# A nanobody against a MoaD family protein from Thermoprotei

Target sequence: MNRSVKVKIKVYMTLPETLGWKEKIIELPRDKSTFRDLLDKLEDIKKIKDDLEKKGWRLIILVNGKHIEFLNGMDTVLNDGDEIAIFPPAAGG

Starting nanobody: QVQLQESGGGLVQAGGSLRLSCAVSGITLSNYYVYWYRQAPGKQRELVAIIMSDGMPDYADSAKGRFTISRDNTKNTVYLQMDNLKPEDTAVYYCNADSSGGNYWGQGTQVTVSS

Co-folded model of the target and the binder:
Amino acid sequence: MNRSVKVKIKVYMTLPETLGWKEKIIELPRDKSTFRDLLDKLEDIKKIKDDLEKKGWRLIILVNGKHIEFLNGMDTVLNDGDEIAIFPPAAGG
Amino acid sequence: QVQLQESGGGLVQAGGSLRLSCAVSGITLSNYYVYWYRQAPGKQRELVAIIMSDGMPDYADSAKGRFTISRDNTKNTVYLQMDNLKPEDTAVYYCNADSSGGNYWGQGTQVTVSS
């Protein structure tokens, strides 16, 4: 019986240069395995997300290719083997 | 000056179709993620569809299979084709263009689906 879940996080476009990493694997307890719980282990992403939201902008977050806002947002439950893709806001202009 | 203008709303019988447009000036829309939201009276605004700057779309479960988001870069316009409409789709529909350089909202267009 697996008491934890492992999720893979990949960051894209300009984010790797800002963060200093492209990919991480994070292990979460099965009973604390929401996207919110994941962000509590990723202080750098959490800070960027919070700073952008103060300006009215947001990261794009996909869980297995599905935009997180079509799931349960921050309360989306993650499963073992899930892949999270994080993109910056569009460039604009 | 940036302007987003929704159009194409109206009254339609259940089972019918509407095509909403979000025509944009003052920005190059292909450099933005574009969202369609809707808000029914007394309810929270909900995300219906997104098209990313690379053209990749995604949808709420309530819209999947019935709604199609698309973009025409030559007209600087995003569309929401809504088929098989239901009374539950009645709402004001808003487009939102979002980027690190700006976040812009239209004024909304009313969609009313009668039974």

The site on the target comprised loop residues Gly56 to Arg58 and Gly65 to His67, strand residue Ile60, helical Leu52, Glu69 and Phe70, and the tail from Pro88 to Gly93. Numbering is sequential along each chain, not an antibody scheme. All structures and binding effects here were computed, not measured.

## The CDR3 loop

The first variant, D98N + S100Y, changed CDR3 in a starting binder that had no reliable pose, and so no assignable contacts. Following these mutations, the complex was predicted to be more stable, and the variant became the current lead. Binder Asn98 hydrogen-bonded to the target's Gly56 backbone and lay against Arg58. Tyr100 packed against target Leu52, Trp57 and Pro89 and formed a backbone hydrogen bond with Ala90. An aromatic ring plausibly suited this nonpolar patch, though the mutations shared the credit.

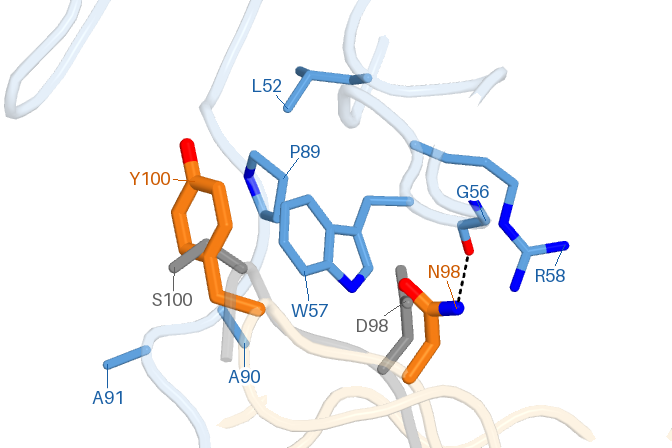
D98N + S100Y near target Gly56, Trp57, Arg58 and Pro89, with old side chains gray, new ones orange and target residues blue. Dashes in these pictures mark polar contacts in a single prediction; the discussion ignores those that don't recur across predictions.

Y100D replaced that ring with a carboxylate. The variant's predicted engagement faded sharply, leaving no dependable pose. Aspartate probably could not cover the nonpolar patch and was costly to bury.

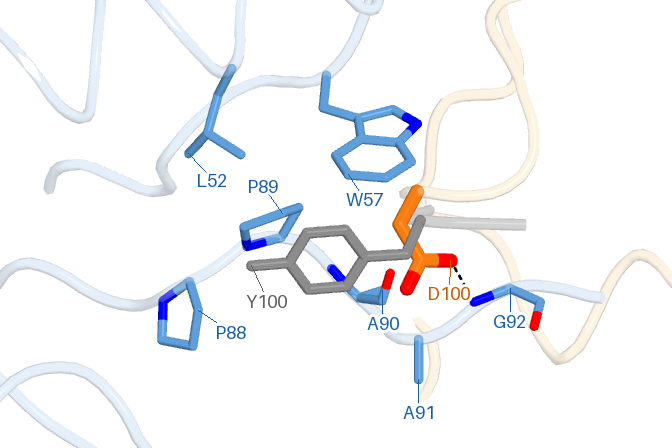
Y100D beside target Leu52, Trp57 and Pro89.

## CDR2 and the neighbouring loops

In the lead, CDR2 Asp58 formed a salt bridge with target Lys66, hydrogen-bonded to the His67 backbone and touched Phe70. CDR3 Ser99 lay against target Ala90 and made a backbone hydrogen bond to Trp57. Introducing D58S + S99Y greatly lowered predicted binding, and no clear pose emerged. Lost charge pairing or crowding near Ala90 could have been responsible.

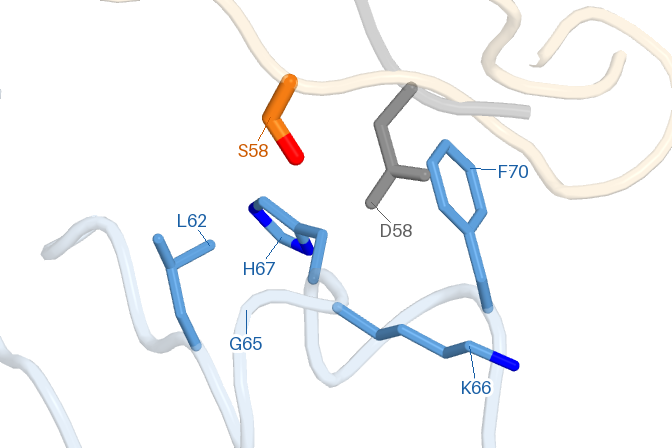
D58S near target Lys66, His67 and Phe70.

Y35W + D58E enlarged CDR1 Tyr35, which rested on target Arg58, and lengthened the acid facing Lys66. With both in place, the binder appeared to fall far below the lead in the model, without a settled pose. Keeping the charge was not enough, perhaps because one of the larger side chains fitted poorly.

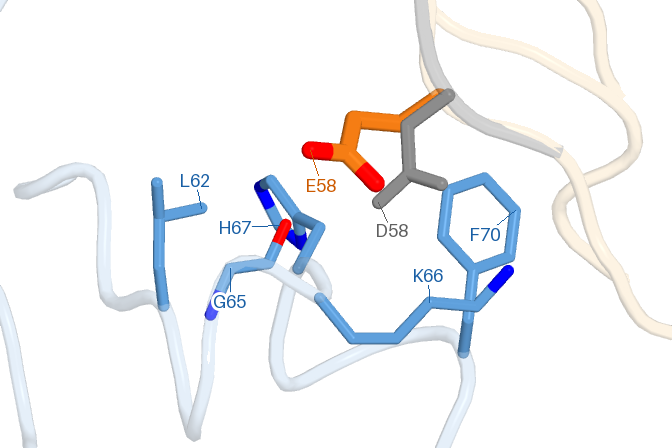
D58E laid onto the earlier design's pose, near target Lys66, His67 and Phe70.

T28I + Y32T altered CDR1, where Thr28 shared a backbone hydrogen bond with target Gly93 and Tyr32 lay against Gly92. Judged against the lead, the pair conferred much weaker predicted binding and no reliable placement. Threonine may have been too small to cover the glycine tail as the ring had.

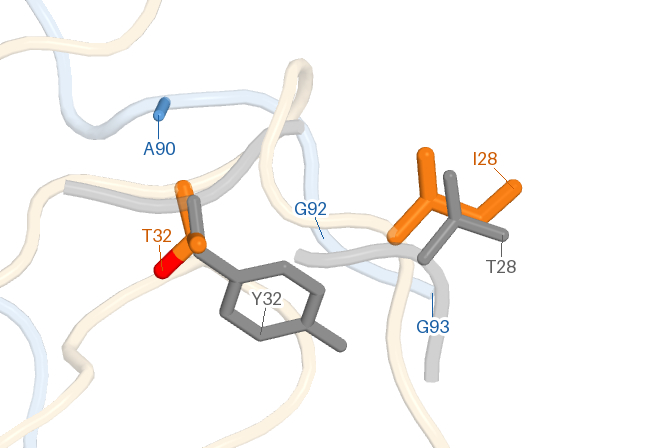
T28I + Y32T near target Ala90, Gly92 and Gly93.

D58M + Y100S removed the binder's acid facing Lys66 and its ring on Leu52, Trp57 and Pro89. The modelled complex was far less stable, with no trustworthy pose. This agreed with Y100D in suggesting a need for the ring, although methionine may have contributed.

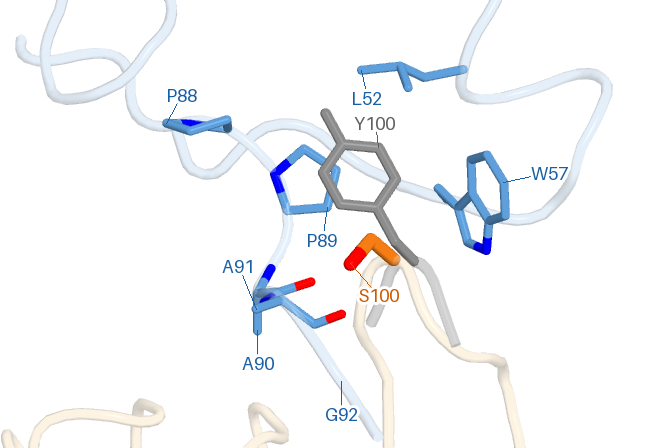
Y100S laid onto the earlier design's pose, near target Leu52, Trp57 and Pro89.

## CDR1, CDR3 and the target's tail

Y33H changed a CDR1 tyrosine that touched target Ile60, Pro89 and Ala90 and hydrogen-bonded to the Pro88 backbone. The variant's predicted engagement intensified, and it became the current lead. His33 retained only the Ile60 and Ala90 contacts. In the framework, however, binder Tyr37 switched its hydrogen bond from target Arg58 to Glu69, and Asp61 gained a salt bridge with Lys66. The smaller ring may have let the whole binder settle differently.

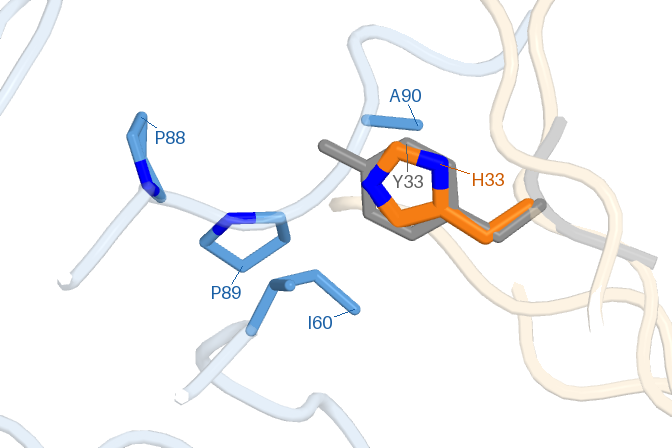
Y33H among target Ile60, Pro88, Pro89 and Ala90.

I27L + S99T made conservative changes to CDR1 Ile27, which grazed target Gly93, and Ser99, which lay against Ala90. Introducing them lowered predicted binding steeply and left the pose uncertain. Altered branching might have disturbed either loop, but these light contacts did not explain so large a loss.

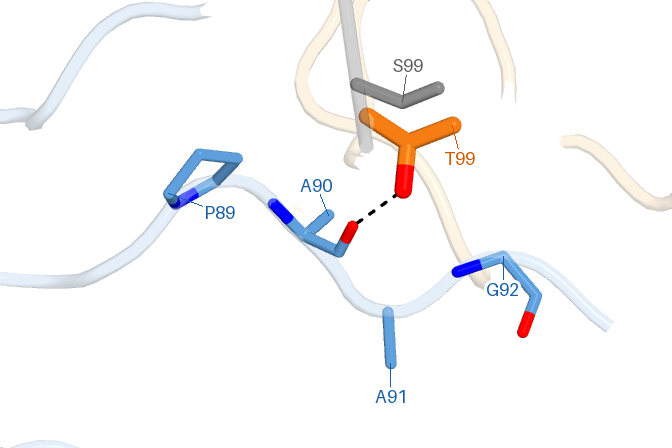
S99T beside target Pro89, Ala90 and Ala91.

T28Y + S99D revisited the binder residues contacting the Gly93 backbone and Ala90. With these mutations, the binder was predicted to underperform the lead badly, and no firm pose was found. The tail offered no positive side chain for aspartate, though the bulky Tyr28 was an equally possible cause.

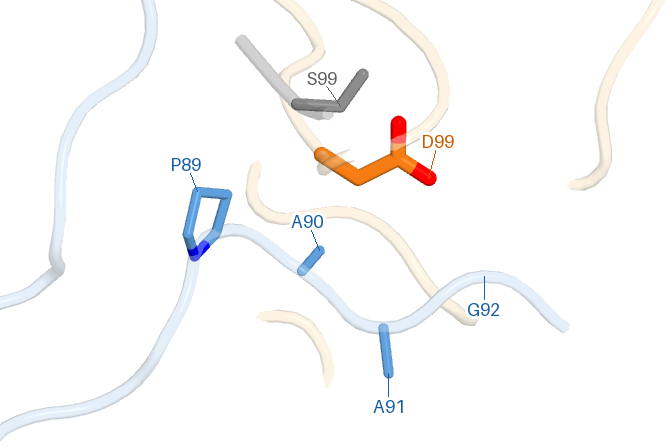
S99D beside target Pro89, Ala90 and Ala91.

N31Y + Y59E replaced CDR1 Asn31, which touched and hydrogen-bonded to target Gly92, and CDR2 Tyr59, whose backbone bonded to Lys66. Relative to the lead, the pair gave greatly diminished predicted binding and no convincing pose. Either mutation could have displaced a backbone that was making hydrogen bonds.

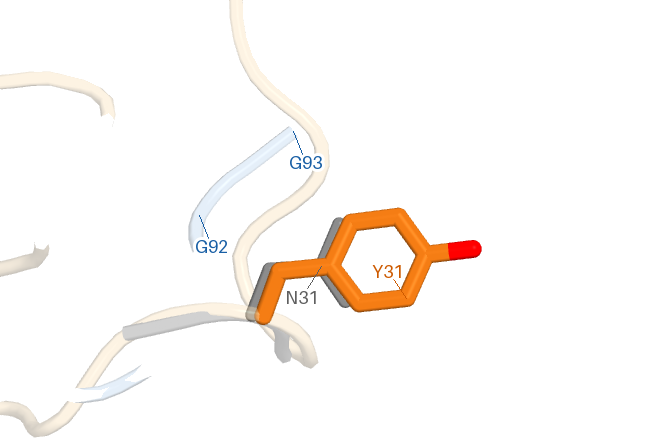
N31Y near target Gly92 and Gly93.

## CDR2 and the far end of CDR3

Y59W alone changed the residue whose backbone bonded to target Lys66. Following it, the computed complex was much less stable and had no defined pose. A backbone contact did not explain this sensitivity; the larger ring may have disturbed the nanobody's own packing.

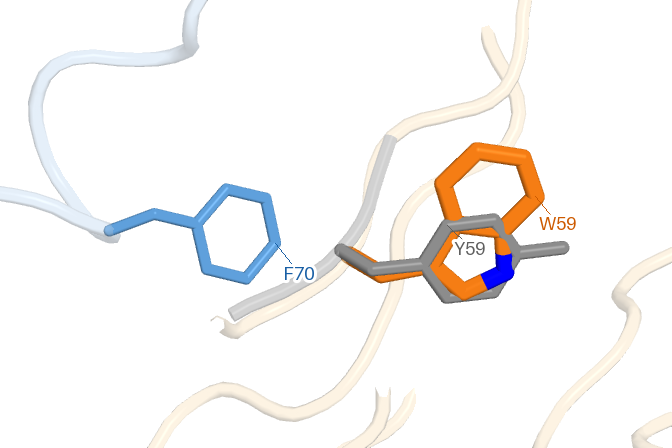
Y59W near target Phe70.

G101I + N103L altered CDR3 Gly101, which brushed target Trp57, and Asn103, which touched Gly56 and hydrogen-bonded to its backbone. Predicted engagement faded strongly, with no reliable pose. Leucine could not make that side-chain hydrogen bond, and isoleucine may have restricted the loop's turn.

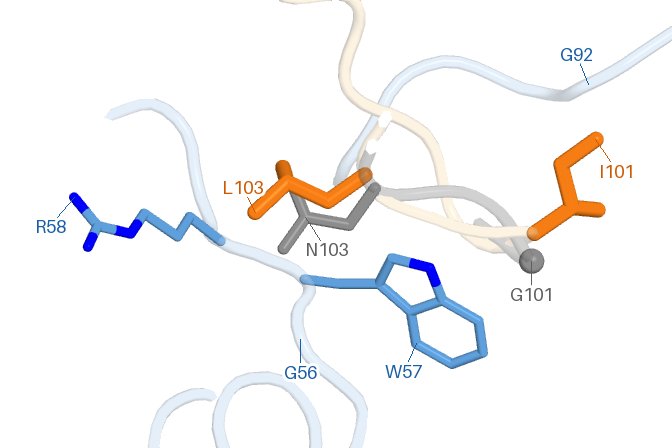
G101I + N103L near target Gly56, Trp57 and Arg58.

S53D + N103D changed CDR2 Ser53, in slight contact with target Ala90, and the same Asn103 beside Gly56. Introducing the pair raised predicted binding greatly, making this the current lead. Asp53 packed against Ala90, while Asp103 stayed against Gly56 and formed a salt bridge with target Arg58. Charge pairing was a plausible benefit, but neither mutation was tested alone.

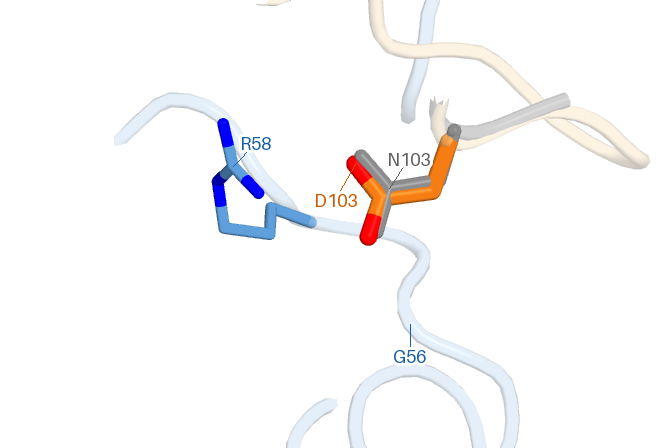
N103D beside target Gly56 and Arg58.

## The Lys66 side and the glycine tail

D58L + G101L replaced binder Asp58, now contacting target Lys66 and Phe70, and Gly101 at the edge of Trp57. So modified, the binder appeared in the model to bind far less well than the lead. Leu58 kept Phe70 but lost the salt bridge, and Leu101 touched Gly92. Despite some new contacts elsewhere, binder Thr28 and Tyr32 lost their hold on Gly92 and Gly93, suggesting that Leu101 had pulled the tail from CDR1.

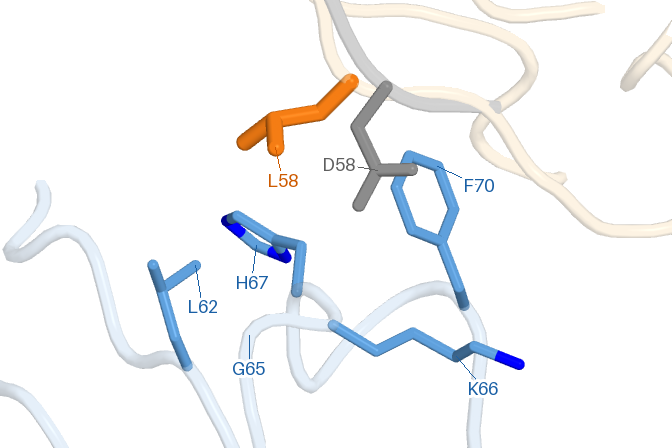
D58L near target Lys66, His67 and Phe70.

T28H + S99R again changed the binder residues contacting Gly93 and Ala90. Against the lead, it conferred much poorer predicted binding. Arg99 touched target Ala90 and Ala91 and hydrogen-bonded to the Ala91 backbone, but His28 found no lasting contact. Binder Asn31 and Tyr32 also lost contacts with the terminal glycines, which probably outweighed the gain.

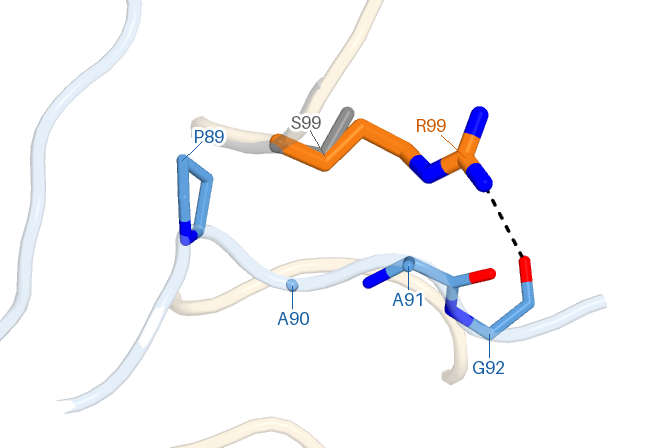
S99R beside target Ala90, Ala91 and Gly92.

G101Y, on its own, put a ring where glycine had skimmed target Trp57. The predicted complex was far less stable. Tyr101 packed against target Ala91, and binder Tyr37 and Ser99 gained hydrogen bonds, but Thr28 and Tyr32 lost the same tail contacts as with Leu101. Bulk at position 101 therefore seemed to compete with CDR1's hold on the tail.

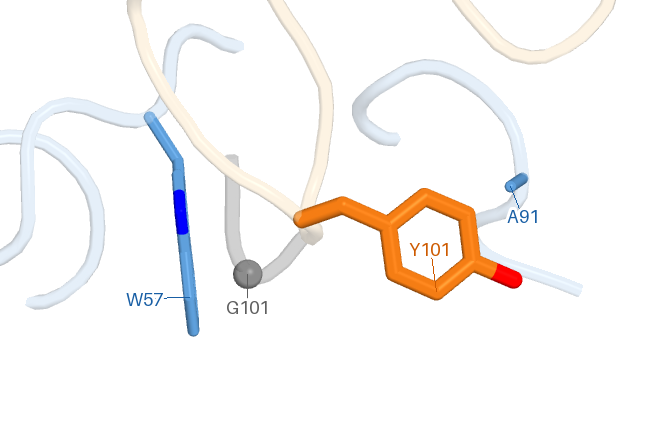
G101Y near target Trp57 and Ala91.

D58I + D103N removed the binder acids paired with target Lys66 and Arg58. The variant's predicted engagement remained about steady, and the lead was retained. Ile58 packed against target Leu62 and Phe70, while Asn103 regained its hydrogen bond to the Gly56 backbone. Binder His33 gained contacts along Pro88 to Ala90, although Tyr37, Ile50 and Tyr59 each lost one. These gains may have offset the missing salt bridges, so neither bridge appeared indispensable.

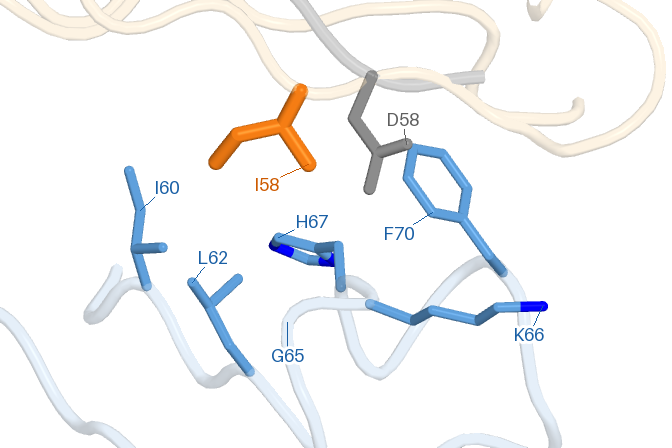
D58I near target Leu62, Lys66 and Phe70.

## The whole interface

The best design carried Y33H + S53D + D98N + S100Y + N103D. It had a confidently modelled interface and was predicted to bind far better than the start.

Final nanobody: QVQLQESGGGLVQAGGSLRLSCAVSGITLSNYHVYWYRQAPGKQRELVAIIMDDGMPDYADSAKGRFTISRDNTKNTVYLQMDNLKPEDTAVYYCNANSYGGDYWGQGTQVTVSS

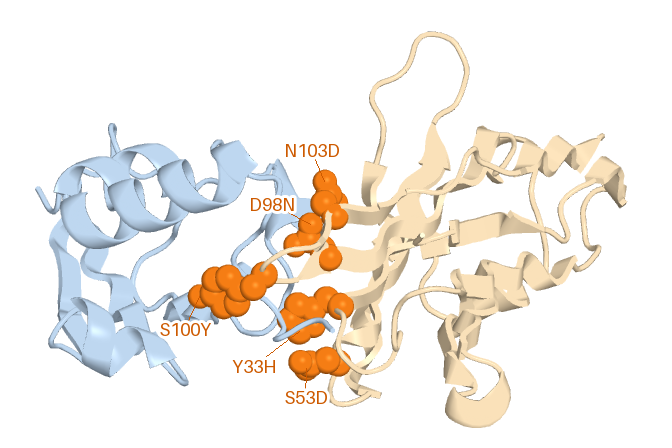
The final complex, with the target pale blue, the binder pale orange and side chains that differ from the start as orange spheres.

The predictions favored an aromatic side chain at binder position 100, covering target Leu52, Trp57, Pro88 and Pro89, and the compact histidine over tyrosine at 33, beside Ile60 and Ala90. Around target Gly56 and Arg58, they favored polar partners: Asn96, Asn98 and aspartate or asparagine at 103. Binder Thr28, Asn31 and Tyr32 held the terminal glycines, largely through the target's backbone, while Asp53 and Ser99 flanked Ala90.

On the other side, binder Asp58 and Asp61 paired with Lys66, Tyr37 bonded to Glu69, and Leu47, Ile50 and Ala60 packed against Phe70. Isoleucine at 58 was tolerated alongside Asn103.

The clearest things to avoid were aspartate at 100, tryptophan at 59 and bulk at 101. The predictions also favored keeping Thr28 and Ser99, although those were changed only in pairs. New contacts did not compensate in any variant that loosened CDR1's hold on the tail.